# A nanobody against a Fictibacillus DUF2642 domain-containing protein

The starting nanobody covered an exposed strand of the target, a DUF2642 domain-containing protein from Fictibacillus, along with neighbouring hydrophobic and charged side chains. All structures and outcomes here were computed predictions, untested by experiment.

Target sequence: MGFGYDGAGWGRRRNAFSREACALLNERVQVDTVNQSYRGRLVEVCQDTLVLRVRRNDCTFRVIIRIEEIVAIFPI

Starting nanobody: QLQLVESGGGLVQAGGSMRLSCAASRNIVNYKVGWHRQAPGKQRELVAKIAGNVLIIADSVKGRFTISRDNTKNTVYLQMNSLKVEDTAVYYCAAQRAGSNAVYWGQGTQVTVSS

Numbering is sequential along each chain and follows no antibody scheme. Binder Leu55, Ile57 and Asp59 formed backbone hydrogen bonds with target Ile64, Arg62 and Thr60, respectively, pairing CDR2 and the adjoining framework with the target strand. Each variant was made from the best design so far.

## The CDR2 strand

The change p.Leu55Asp replaced the binder leucine whose backbone paired with target Ile64. Under this change, the interface was predicted to become far weaker, and leucine stayed. No reliable binding pose emerged. Aspartate favors strands poorly and is costly to bury, so it may have destabilized the pairing.

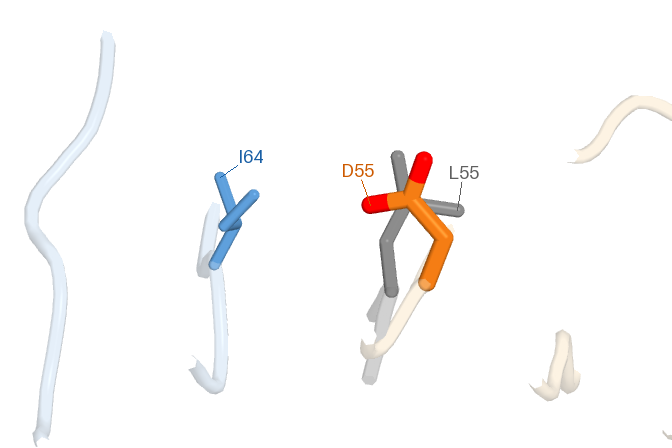
The p.Leu55Asp variant laid onto the earlier pose beside target Ile64, with the old side chain gray, the new one orange and target residues blue. The close-ups each come from a single predicted structure, whose polar contacts are dashed; a bond that most other predictions lack is treated as absent in the text.

Next door, p.Ile56Trp replaced an isoleucine that rested against target Phe61 and Val63. With tryptophan in place, predicted binding was greatly reduced, and the change was dropped. The binder could not be placed with confidence, perhaps because the bulky ring did not fit between closely paired chains.

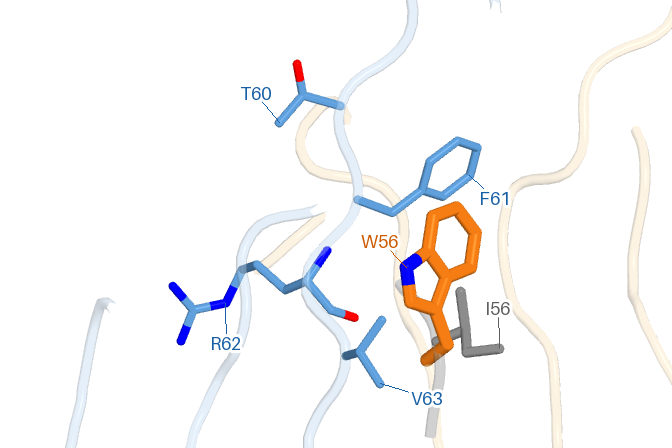
The p.Ile56Trp variant laid onto the earlier pose, with target Thr60, Phe61, Arg62 and Val63.

## The CDR1 rim

In CDR1, p.Lys32Gln replaced a lysine that only grazed target Gln36. The modelled complex was tighter than with the best design so far, and the change was carried forward. Glutamine also made only marginal contact with Gln36, so the contacts did not explain the gain.

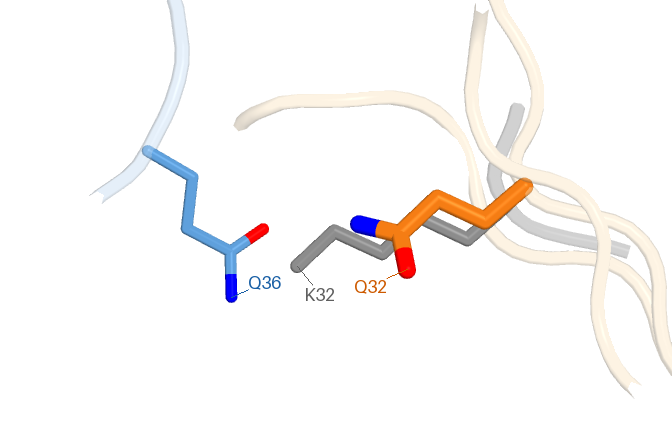
The p.Lys32Gln change beside target Gln36.

## CDR2 side chains facing the target strands

The change p.Val54Phe enlarged a binder valine lying against target Tyr38 and Ile65. This variant was predicted to bind far less tightly than the best design so far and was set aside. It had no dependable pose, suggesting that the space occupied by valine could not take an aromatic ring.

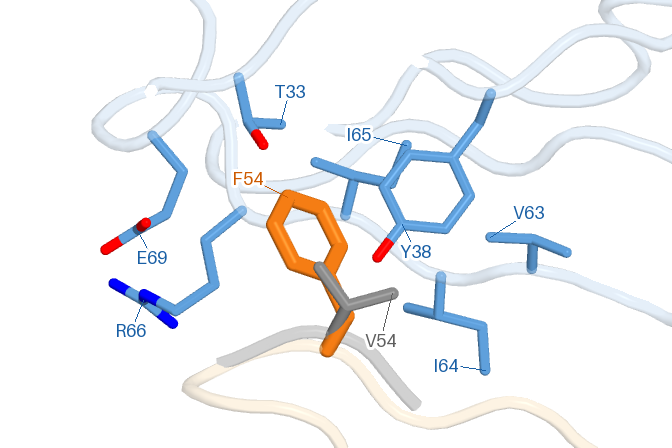
The p.Val54Phe variant laid onto the earlier pose, among target residues including Tyr38 and Ile65.

With p.Ile56Tyr, tyrosine replaced the isoleucine touching target Phe61 and Val63. Judged against the best design so far, its computed hold was far looser, and isoleucine stayed. No convincing pose was found. Like tryptophan, tyrosine probably had the wrong shape for a site that accommodated a branched aliphatic group.

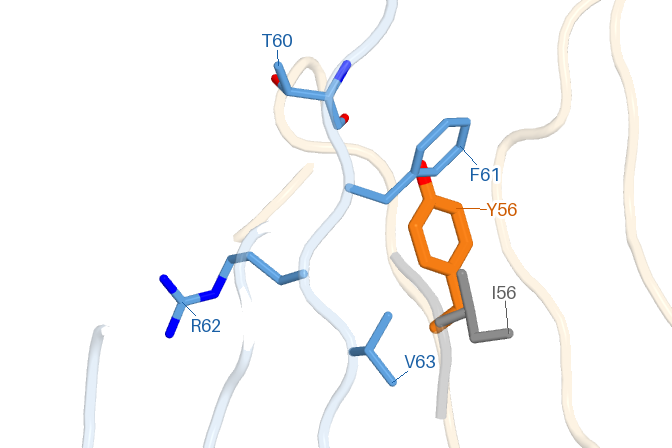
The p.Ile56Tyr variant laid onto the earlier pose, with target Thr60 through Val63.

The change p.Val54Ile added a single carbon to the valine contacting target Tyr38 and Ile65. The interface was predicted to weaken, and valine was retained. The loss was smaller than with phenylalanine, but the pose was again uncertain. Since isoleucine preserves both branching and hydrophobicity, a tight size limit seemed likely.

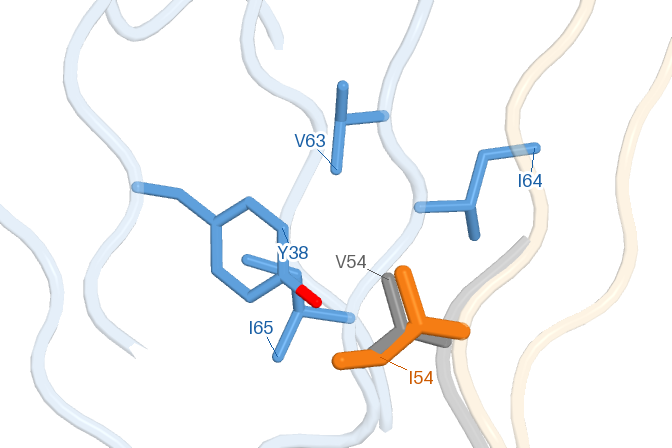
The p.Val54Ile change with target Tyr38, Val63, Ile64 and Ile65.

In p.Ile56Lys, a charged side chain replaced the isoleucine against target Phe61 and Val63. Modelled binding fell sharply, and the change was rejected. No trustworthy pose remained. Lysine plausibly gave up compact packing while bringing a charge onto a nonpolar patch.

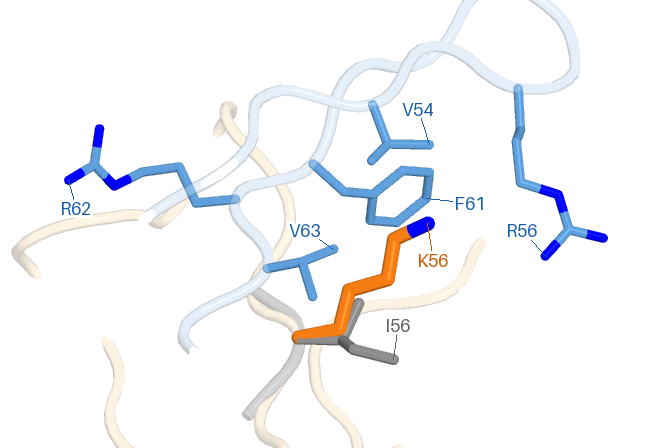
The p.Ile56Lys variant laid onto the earlier pose, with the target's own Val54, Arg56, Phe61, Arg62 and Val63.

## CDR3 and CDR1

In CDR3, p.Ala102Val altered an alanine with no consistent target contact. The predicted complex was about as tight as with the best design so far, and alanine stayed. Valine made no lasting contact either, so this position probably lay outside the interface.

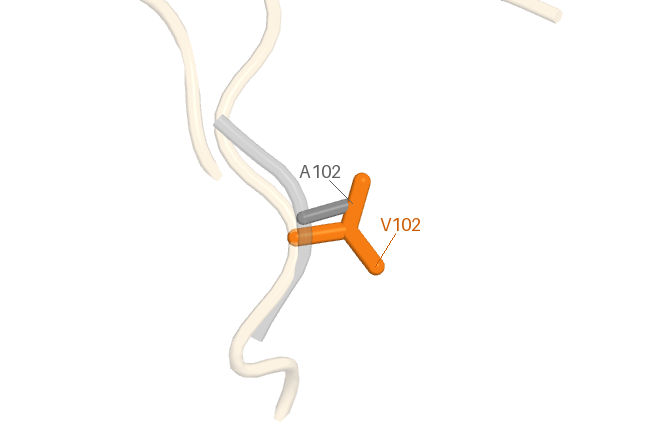
The p.Ala102Val change, with no target residue near enough to draw.

The change p.Gln32Tyr replaced the CDR1 glutamine that brushed target Gln36. This variant was expected to bind far less tightly than the best design so far and was not kept. Its pose was unresolved. Despite the light contact at this position, there may have been too little room for a rigid ring.

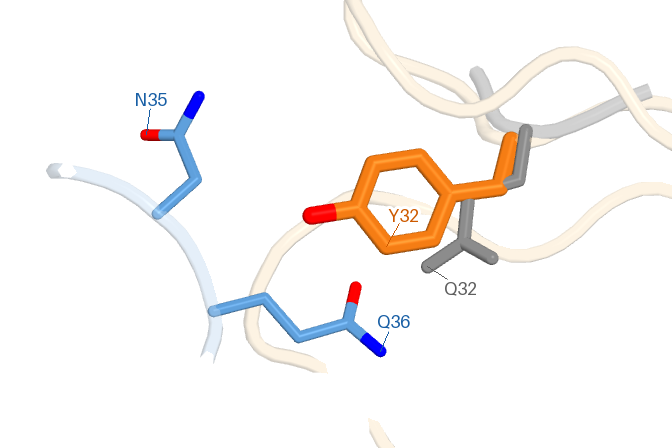
The p.Gln32Tyr change near target Asn35 and Gln36.

## The end of CDR2

The change p.Ala58Leu extended a binder alanine that sat against target Phe61. Its predicted hold was firmer than that of the best design so far, and leucine was carried forward. Leucine kept the Phe61 contact and also reached target Cys59, probably covering hydrophobic surface that alanine had left open.

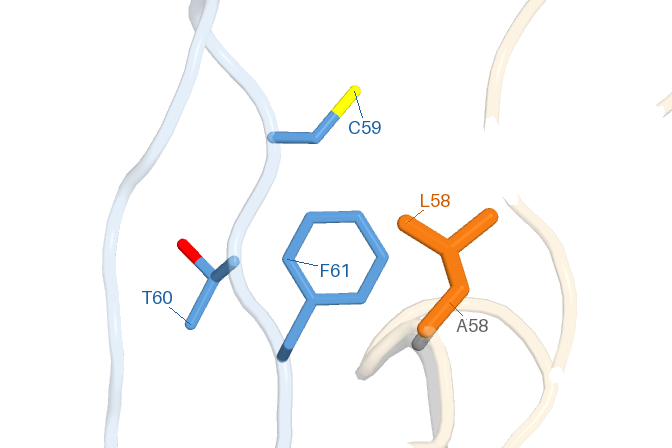
The p.Ala58Leu change with target Cys59, Thr60 and Phe61.

## The CDR3 loop

With p.Ala98Phe, an aromatic ring replaced another CDR3 alanine lacking steady contact with the target. Under this change, the computed interface became far stronger, and the variant became the best design so far. Phe98 lay against target loop residues Asn35 and Gln36, while binder Gln32 gained a hydrogen bond to Gln36. The ring likely widened the interface and may have steadied the loop for that bond.

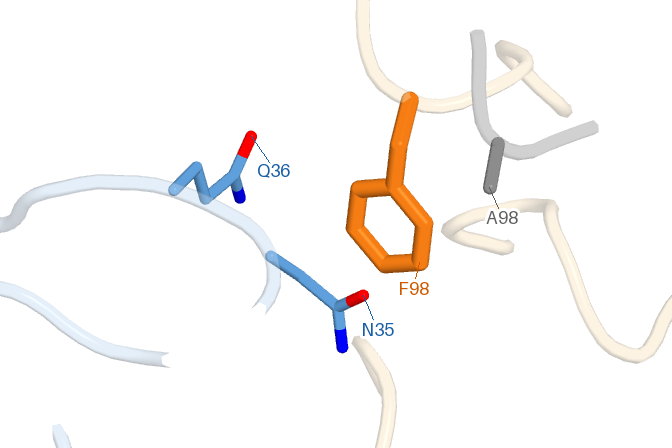
The p.Ala98Phe change beside target Asn35 and Gln36.

## Along CDR2

The change p.Ile57Val shortened the residue whose backbone paired with target Arg62. Predicted binding was maintained, and isoleucine stayed. Valine preserved the backbone hydrogen bond, suggesting that either strand-favoring side chain could support the pairing.

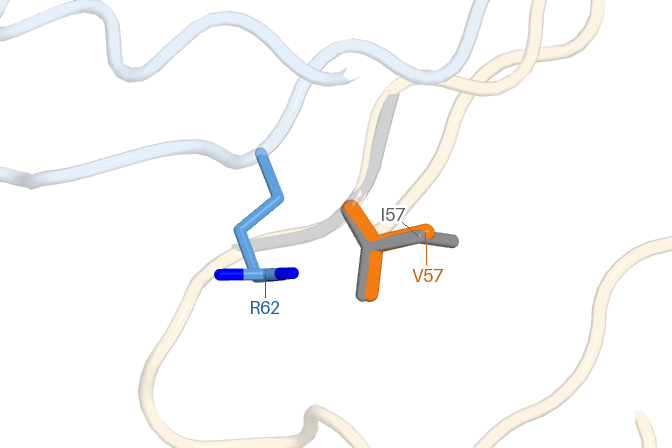
The p.Ile57Val change beside target Arg62.

In p.Val54Thr, a hydroxyl replaced a methyl group of the valine against target Tyr38 and Ile65. The modelled complex was far looser than with the best design so far, and the change was discarded. No reliable pose emerged. Threonine is close to valine in shape, so the site appeared to need nonpolar character as well as a close fit.

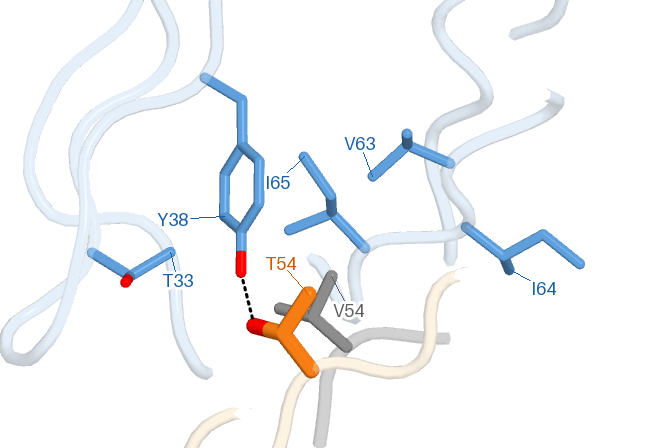
The p.Val54Thr change among target residues including Thr33, Tyr38 and Ile65.

The change p.Ala51Trp enlarged a binder alanine that lightly touched target Gln36 and Tyr38. This variant was predicted to bind far less tightly than the best design so far, and alanine was retained. Tryptophan contacted target Asn35 and Gln36, and binder Asp59 gained a salt bridge with target Arg62, but binder Gln32 lost its hydrogen bond to Gln36. The ring may have crowded a loop already engaged by binder Gln32 and Phe98, at a cost the new contacts did not repay.

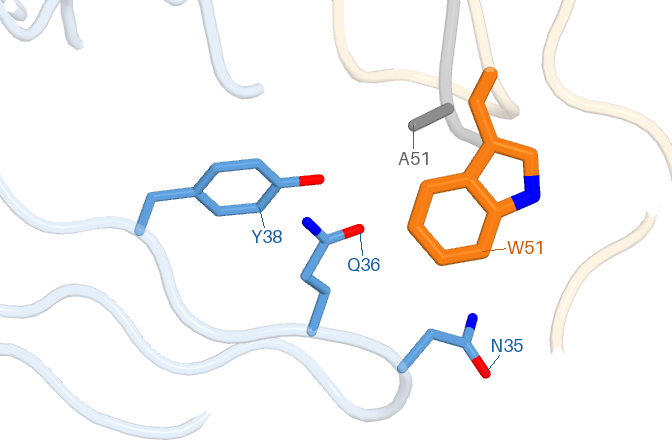
The p.Ala51Trp change with target Asn35, Gln36 and Tyr38.

The change p.Val54Phe recurred, now with binder Leu58 and Phe98 present, again replacing the valine against target Tyr38 and Ile65. Judged against the best design so far, its expected hold was far looser, and valine stayed. The pose was once more uncertain, suggesting that added contacts elsewhere could not offset a poor fit here.

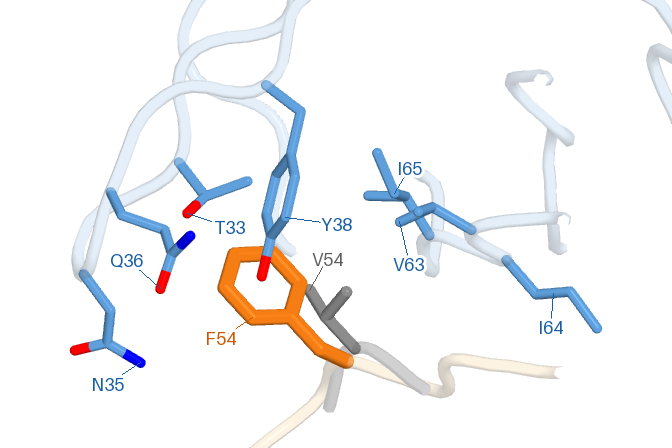
The p.Val54Phe change among target residues including Asn35, Gln36, Tyr38 and Ile65.

## CDR1 and the target loop

The change p.Gln32Lys restored the starting lysine in place of a glutamine now hydrogen-bonded to target Gln36. The interface was predicted to become weaker, and glutamine was kept. Lysine also bonded to Gln36, but binder Phe98 lost its packing against that residue. The longer, charged side chain may have suited this loop less well, although glutamine had been preferred even before Phe98 was present, so the lost packing could be only part of the reason.

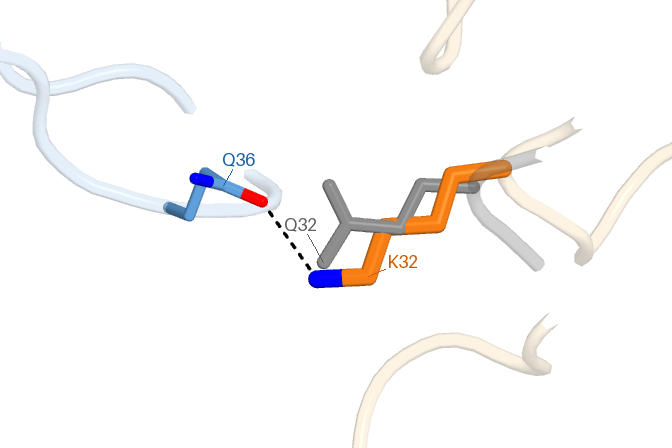
The p.Gln32Lys change beside target Gln36.

## The whole interface

The best design overall was p.Lys32Gln + p.Ala58Leu + p.Ala98Phe. It was predicted to bind far better than the start, with a confidently modelled interface.

Final nanobody: QLQLVESGGGLVQAGGSMRLSCAASRNIVNYQVGWHRQAPGKQRELVAKIAGNVLIILDSVKGRFTISRDNTKNTVYLQMNSLKVEDTAVYYCAAQRFGSNAVYWGQGTQVTVSS

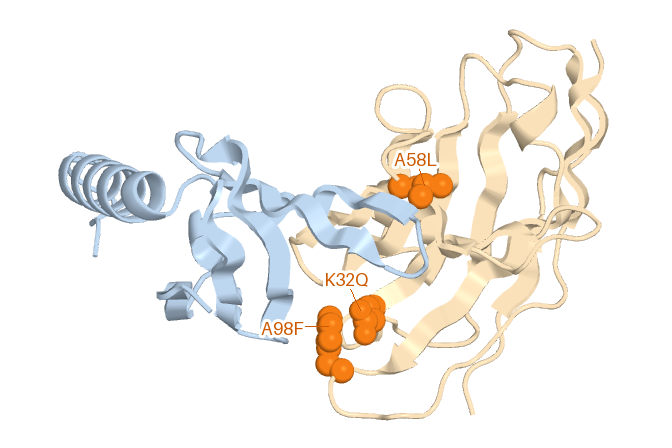
The final complex, with the target pale blue, the binder pale orange and side chains that differ from the start as orange spheres.

The predictions favored a binder strand paired with target Ile64, Arg62 and Thr60 through binder positions 55, 57 and 59, with leucine at 55 and either isoleucine or valine at 57. Aliphatic side chains carried the packing in between: binder Val54 against target Tyr38 and Ile65, Ile56 against Phe61 and Val63, and Leu58 against Cys59 and Phe61. At the target's Asn35 and Gln36 loop, they favored an aromatic ring at binder position 98 and a neutral, hydrogen-bonding glutamine at 32. Binder Leu46, Asn53 and Lys62 also contacted the target but were never varied.

The changes to avoid in the binder, by these predictions, were added bulk or polarity at 54, aspartate at 55, aromatic rings or lysine at 56, tryptophan at 51, and tyrosine or lysine at 32.